Scientist: The target is a MaoC-like domain-containing protein from Labrys: MSAVMPPLVIGPIGPATVEAFARASGDTNPLHVSAAIARTIGLQAAPVHGMLLVAYLHEAVRRFLPEATVAGLSTRFMAPVPVGASVEISGRTVKRHEDGGPAVLRLFVKTGNGVLACMAEATLSRAMEDGS

The starting nanobody, numbered sequentially along its chain, is: QVQLQESGGGLVQAGGSLRLSCAASGRTSSIGAMGWFRQAPGKEREFVAAVLWKTGNTYNADSVKGRFTISRDNAKNTVSLQMNSLKPEDTAVYYCAAFPTINPFNPTRDYWGQGTQVTVSS

This is the structural model for those sequences.
């Protein structure tokens, strides 16, 4: 498998997607659905939930490495992603298991203007650990 | 469903050029990016280049940077790979791929062409 993940596109993450995530997750903080409320804390637009971005990151890893199991996914949020923005996820293998399979992916979420919104690392189980 | 049709592979002398093309058809409205991978005998399939569908931003693997140029034609749902200054190590089967927009609430898969052989003789 290639060490470099192809760039994957999210978006736009529209208000309907954010509203659906709020209902499913129970995080109904109006910050994520009201530009007026976002402006009261200095943002130009309502930000996407951090956990919604985590869901996108997990799906990106699943698509790139469908045979691997994600054992962990750590994230660091660097900047808000506005609702309605298009973003991309890119990544690369930074560590391999002894059998050559990917062990750690480093991932980046960037907005369309190049702002780094999130860094993440996915830890992957070895594909051959079925113990048969 | 997305169908991908590749063309443009063949035999070329080192230093020469080839242009690969790939047309997408079917349910193409969900495509977020398209690109090319290659696989040489005895090696893993590796990323070559990609273009984001809406922005036109391009990405190249380091091994081909400056020599290969990916481009898109949104009206025809096609991507092309201009390969210049070809080297014997560029010999591989080249696969077109289409990457739907990521959606964790409706997971999808990537789509792949059947591949086209590029052979660079010394």
């Amino acid at each position: 498998m290639s060490a470099v993940m192809p760039p994957l596109v999210i978006g736009p993450i529209g208000p309907a997607t954010v509203e659906a995530f709020a209902r499913a997750s129970g995080d109904t903080n109006p910050l994520h659905v009201s530009a007026a409320i976002a402006r009261t804390i200095g943002l130009q637009a309502a930000p996407v939930h951090g956990m919604l971005l985590v869901a996108y990151l997990h799906e990106a890893v699943r698509r790139f490495l469908p045979e691997a199991t994600v054992a962990g996914l750590s994230t660091r949020f660097m900047a808000p992603v506005p609702v309605g923005a298009s973003v991309e996820i890119s990544g690369r293998t930074v560590k391999r298991h002894e059998d050559g399979g990917p062990a750690v992916l480093r991932l980046f979420v960037k907005t369309g203007n190049g702002v780094l919104a999130c860094m993440a690392e996915a830890t992957l189980s070895r594909a051959m650990e079925d113990g048969s | 469903q997305v169908q991908l049709q590749e063309s443009g592979g063949g035999l070329v002398q080192a230093g020469g050029s080839l242009r690969l093309s790939c047309a997408a058809s079917g349910r193409t409205s969900s495509i977020g990016a398209m690109g090319w991978f290659r696989q040489a005998p005895g090696k893993e399939r590796e990323f070559v280049a990609a273009v984001l569908w809406k922005t036109g931003n391009t990405y190249n693997a380091d091994s081909v940077k400056g020599r290969f140029t990916i481009s898109r034609d949104n009206a025809k749902n096609t991507v092309s790979l201009q390969m210049n200054s070809l080297k014997p190590e560029d010999t591989a089967v080249y696969y077109c791929a289409a990457f739907p927009t990521i959606n964790p609430f409706n997971p999808t898969r990537d789509y792949w062409g059947q591949g086209t052989q590029v052979t660079v003789s010394s």

Colleague: All structures and binding effects here are computed, so they are plausible guesses rather than measurements.

Scientist: What does A33F+F99W do to the nanobody?

Colleague: It is expected to reduce affinity sharply. Ala33 in CDR1 grazes the target's Pro7, while Phe99 in CDR3 rests against its Pro6 and Leu8. The candidate has no reliable pose, perhaps because one or both larger side chains crowd this stretch.

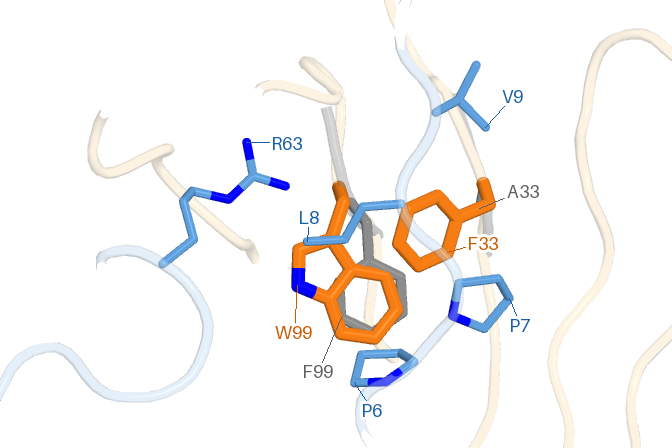
A33F+F99W near target Pro6, Pro7 and Leu8, with old side chains gray, new ones orange and target residues blue. The close-ups each come from a single predicted structure, whose polar contacts are dashed; the text counts only contacts that most of the models share.

Scientist: How about Y59S in CDR2?

Colleague: That ranks worse. Tyr59 lies against target Pro7 and hydrogen-bonds to target Glu88. Serine keeps a hydroxyl but probably lacks the reach for both jobs, and the binder's placement becomes uncertain.

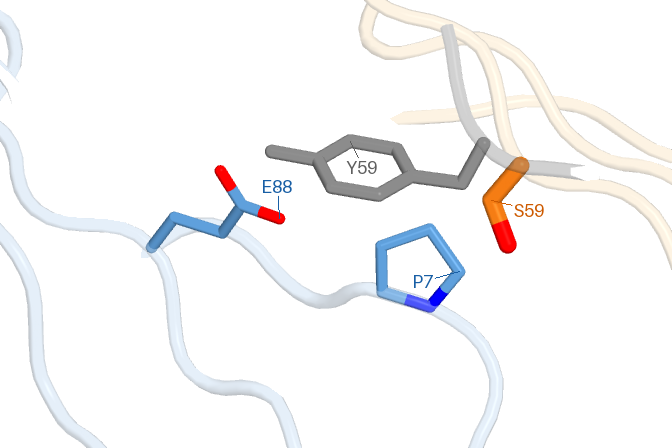
Y59S beside target Pro7 and Glu88.

Scientist: And Y59W+T101L?

Colleague: Predicted binding is much weaker, with no dependable pose. The pair removes Tyr59's hydroxyl and enlarges CDR3's Thr101, which sits against target Val9 and Ile10. Either mutation could be responsible.

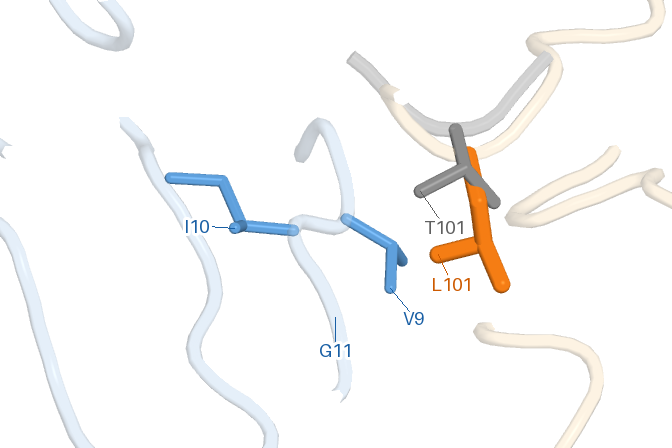
T101L with target Val9, Ile10 and Gly11.

Scientist: What happens with F105Y+D110I in CDR3?

Colleague: It ranks far worse, and the complex is uncertain. Phe105 contacts target Thr17, Phe21 and Leu52, a mostly nonpolar patch that may not suit a hydroxyl. Isoleucine also cannot replace Asp110's salt bridge to target Arg63. The two effects aren't separated.

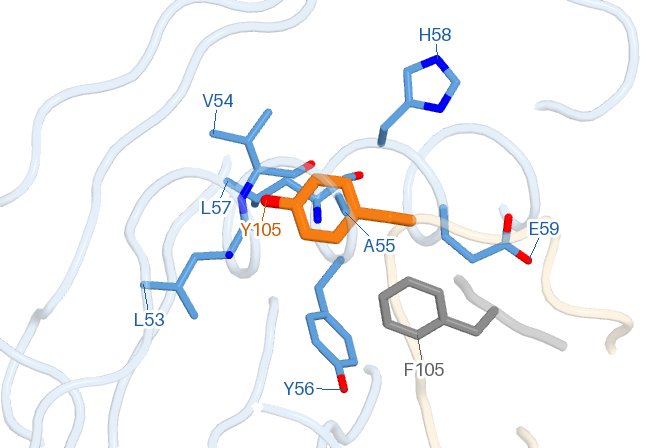
F105Y near the target stretch from Leu53 to Glu59.

Scientist: Does N57S in CDR2 change anything?

Colleague: Predicted affinity is about the same, so the parent sequence stays. Neither asparagine nor serine makes a steady target contact here.

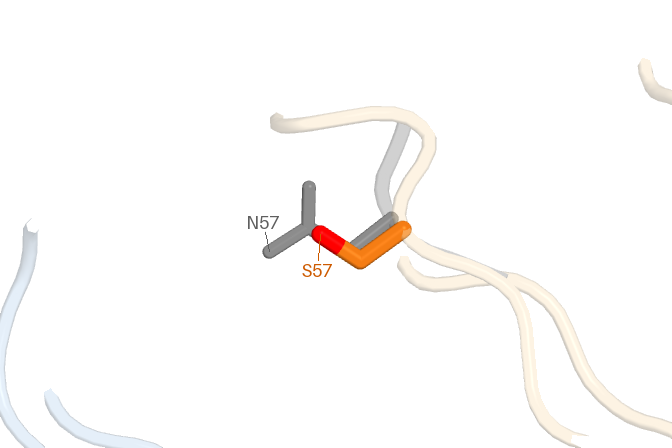
N57S, with no target residue close enough to draw.

Scientist: What about I102N in CDR3?

Colleague: By the model, it is far less likely to bind. Ile102 nestles among target Leu8, Tyr56, Glu59, Ala60 and Arg63, and its backbone hydrogen-bonds to that of target Val9. Burying a polar amide there is probably costly, and no convincing pose remains.

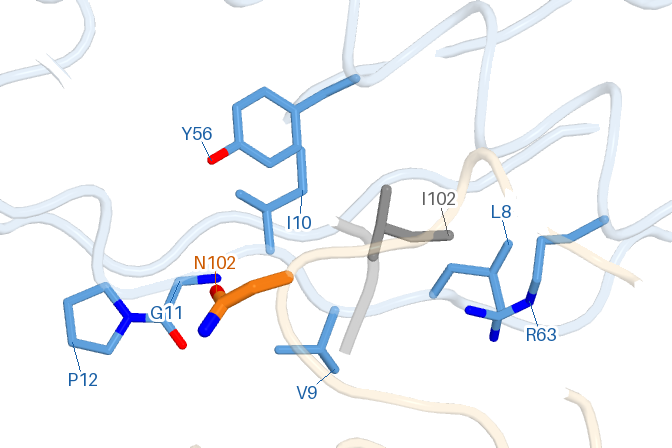
I102N among target Leu8, Val9, Tyr56 and Arg63.

Scientist: And I102M?

Colleague: This also ranks far worse, without a settled pose. Methionine is nonpolar but longer and more flexible, which suggests the site needs isoleucine's branched shape as well as its hydrophobicity.

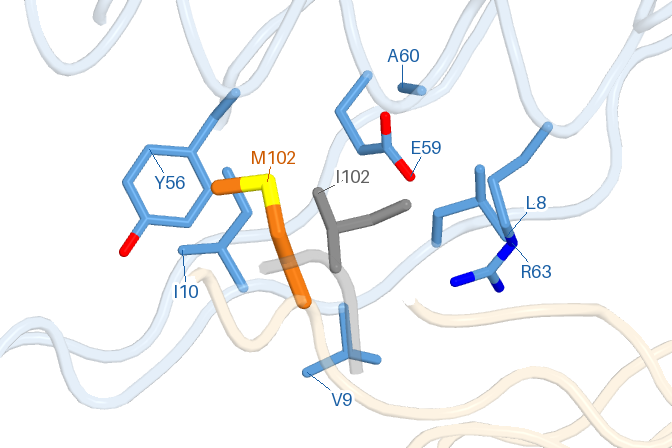
I102M among target Leu8, Tyr56, Glu59, Ala60 and Arg63.

Scientist: How does F99Y+T101N fare?

Colleague: Expected affinity drops steeply, and the binder can't be placed reliably. Both mutations add polarity against nonpolar target residues: Pro6 and Leu8 for Phe99, Val9 and Ile10 for Thr101. Either mismatch might explain it.

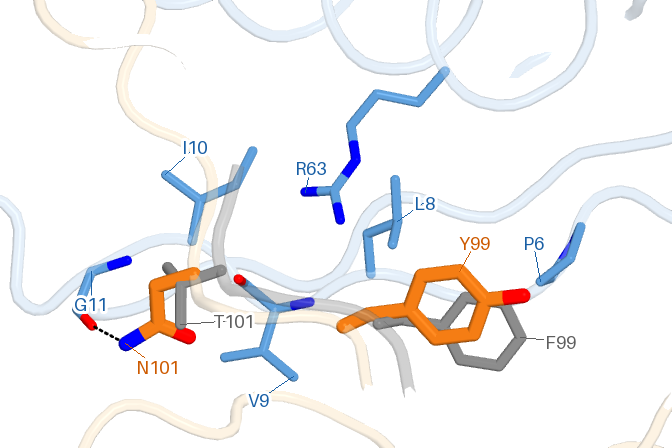
F99Y+T101N beside target Pro6, Leu8, Val9 and Ile10.

Scientist: What of N103W+P104W in CDR3?

Colleague: The candidate ranks much worse. Asn103 only brushes target Tyr56 and Glu59, while Pro104 leans on target Ala55 and Tyr56. Two tryptophans may be too bulky beside this helix, and no trustworthy pose emerges.

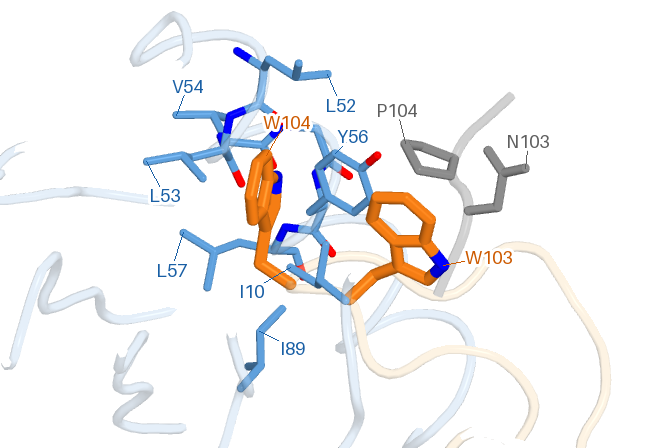
N103W+P104W near target Leu52, Ala55 and Tyr56.

Scientist: What does L52V+N57S do in CDR2?

Colleague: It is expected to enhance affinity, and it becomes the parent sequence. Val52 keeps leucine's contacts with target Pro7, Val9 and Glu88, and Ser57 now just reaches that glutamate, though binder Thr101 loses contact with target Ile10. Since N57S alone is neutral, the smaller valine probably helps, either by itself or together with serine.

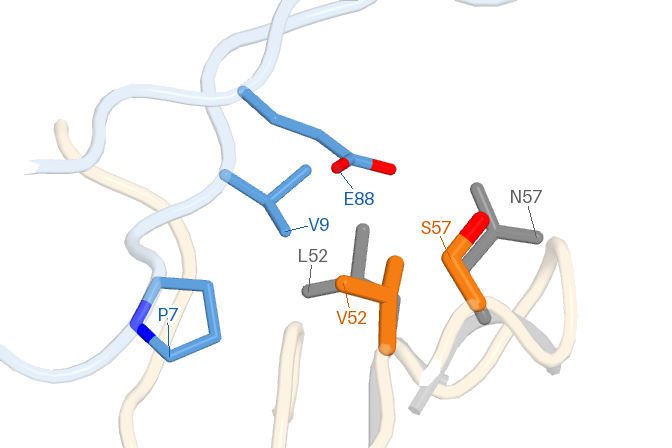
L52V+N57S with target Pro7, Val9 and Glu88.

Scientist: On that parent sequence, what about A33V?

Colleague: Modelled binding is far weaker, with no clear pose. Ala33 hardly meets target Pro7, yet both candidates that enlarge it fare badly, so there may be little room here.

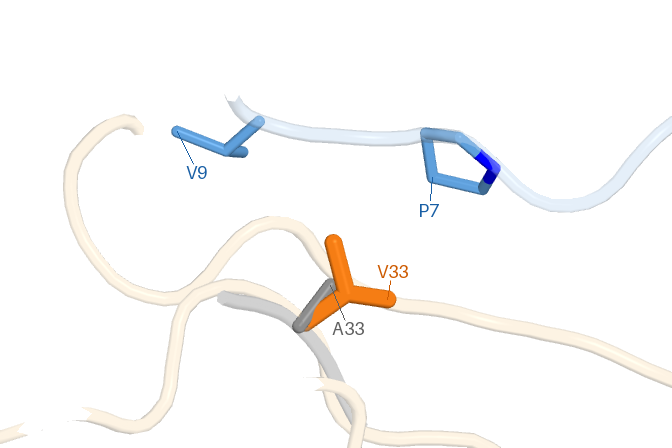
A33V near target Pro7 and Val9.

Scientist: And T55Y+R109N, in CDR2 and CDR3?

Colleague: It ranks worse. Thr55 only skims target Glu88, whereas Tyr55 lies against target Glu88 and Gly112 and hydrogen-bonds to the target backbone at Ser86. Arg109 grazes target Arg63, and Asn109 similarly brushes Arg62 and Arg63. Elsewhere, binder Pro104 loses contact with target Glu59, and binder Thr108 loses its hydrogen bond to Arg63. Those losses may outweigh the gains.

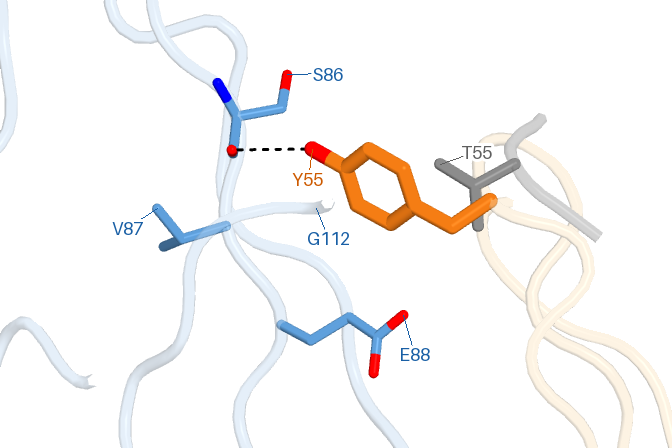
T55Y beside target Ser86, Glu88 and Gly112.

Scientist: How does R109P do?

Colleague: The model finds it much less likely to bind and gives no firm pose. Arg109's faint contact with target Arg63 doesn't explain that, but proline may distort the CDR3 backbone.

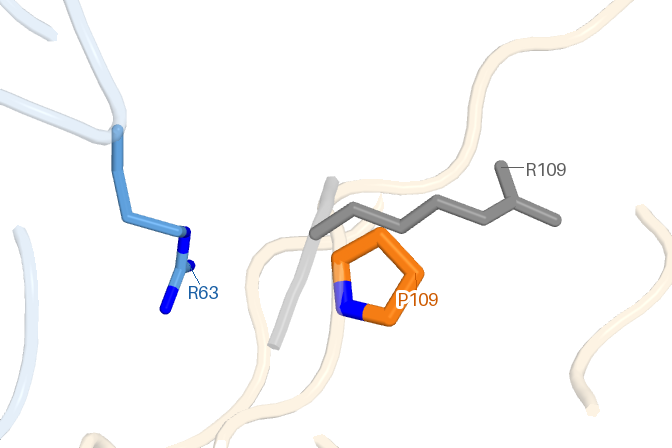
R109P near target Arg63.

Scientist: What about Y59G?

Colleague: It is expected to reduce affinity greatly, leaving the pose uncertain. Glycine has neither the ring that covers target Pro7 nor the hydroxyl that bonds to target Glu88, and it may also loosen the backbone.

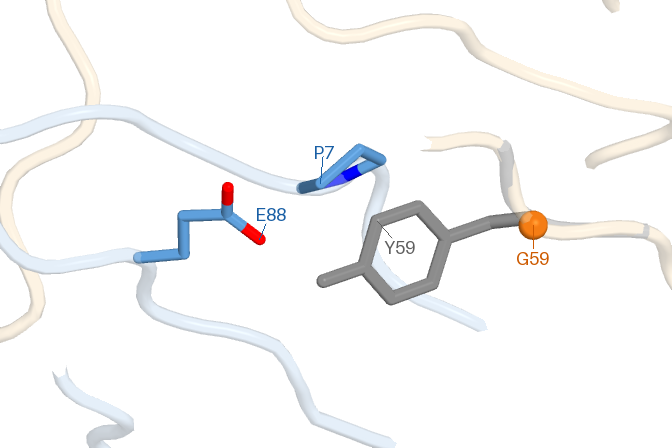
Y59G with target Pro7 and Glu88.

Scientist: And G32V+R109S?

Colleague: That ranks far worse, with no credible placement. Gly32 in CDR1 lightly touches target Val9, as Arg109 does target Arg63, so the contacts explain little. Either mutation might alter a loop's shape.

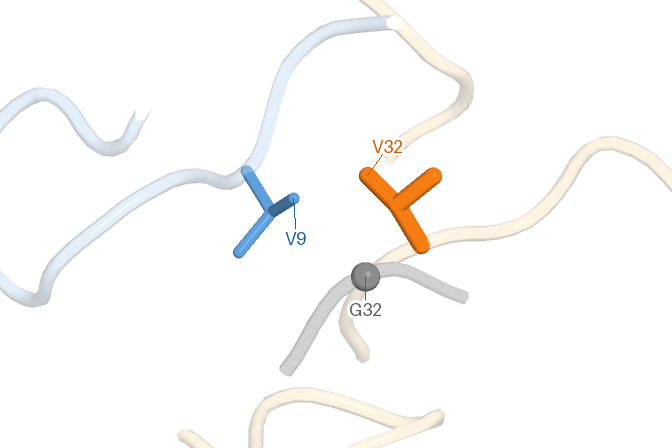
G32V beside target Val9.

Scientist: What happens with P104L?

Colleague: Predicted binding is stronger, and this becomes the parent sequence. Pro104 rests on target Ala55, Tyr56 and Glu59, whereas Leu104 merely grazes Tyr56. The pose shifts: binder Thr55 meets target Gly112, binder Ser57 hydrogen-bonds to target Glu88, and binder Tyr59 reaches target Ser90. In the framework, Glu44 lets go of target Met1, and Phe47 loses its backbone hydrogen bond to target Ser2. Replacing proline may free CDR3 so that CDR2 seats better.

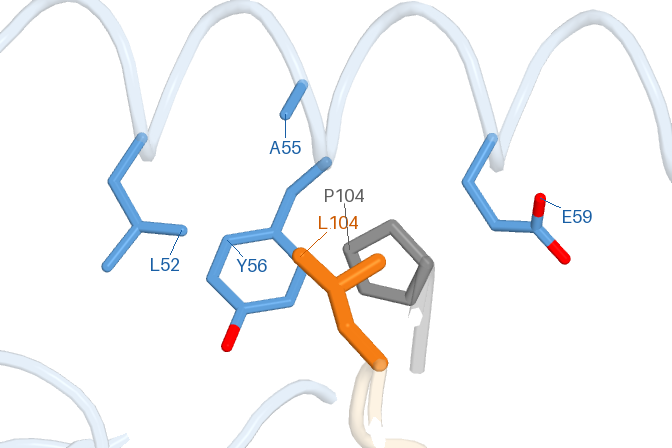
P104L near target Leu52, Ala55, Tyr56 and Glu59.

Scientist: How does Y59W fare on this parent sequence?

Colleague: It ranks far worse. Trp59 still contacts target Pro7 and Ser90 but loses the hydrogen bond to Glu88, as does binder Ser57. Binder Thr55 leaves target Gly112, and binder Ile102 loses a backbone bond to target Gly11. Contacts gained with target Met1, Pro6 and Arg63 apparently don't compensate, suggesting that tyrosine's size and hydroxyl both matter.

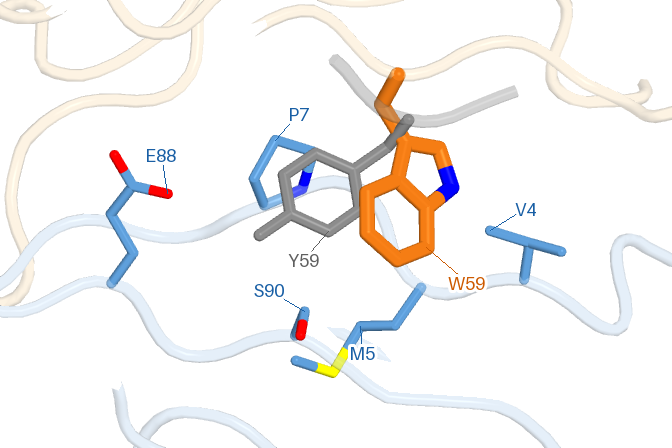
Y59W with target Pro7, Glu88 and Ser90.

Scientist: Which design is best overall?

Colleague: The one carrying L52V+N57S+P104L, which ranks far better than the start and has a confidently predicted interface: QVQLQESGGGLVQAGGSLRLSCAASGRTSSIGAMGWFRQAPGKEREFVAAVVWKTGSTYNADSVKGRFTISRDNAKNTVSLQMNSLKPEDTAVYYCAAFPTINLFNPTRDYWGQGTQVTVSS

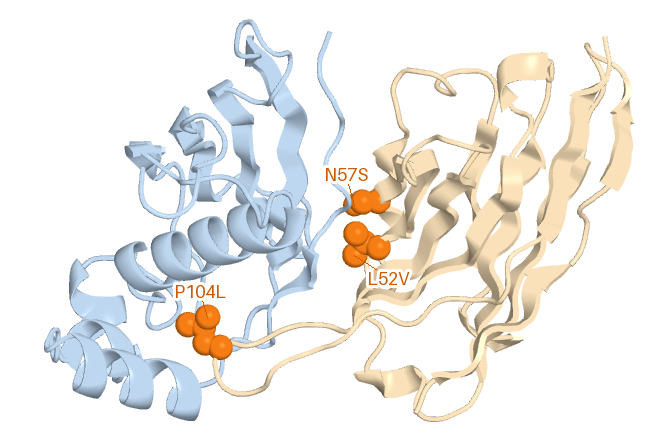
The final complex, with the target pale blue, the binder pale orange and the side chains of L52V+N57S+P104L as orange spheres.

Scientist: So what does this target want from a binder?

Colleague: The predictions favor a close, largely nonpolar fit along the target from Val4 to Gly11. Binder Phe37 and Phe47 cover target Pro6, while binder Ala50, Val52 and Tyr59 surround target Pro7. In CDR3, Thr101 and the branched Ile102 lie along the target strand, with Ile102 pairing its backbone with target Val9 and Gly11.

They also favor hydroxyls around target Glu88, supplied by binder Thr55, Ser57 and Tyr59. Binder Thr108 hydrogen-bonds to target Arg63, and binder Asp62 forms a salt bridge with target Arg92, although binder Lys65 puts a like charge nearby. At binder position 104, leucine is preferred to proline despite touching the target less.

The model argues against replacing the binder's Tyr59 or Ile102, enlarging Ala33, or putting proline at 109. Extra bulk or polarity at 99 and 101 also looks unfavorable, but that evidence comes only from paired mutations.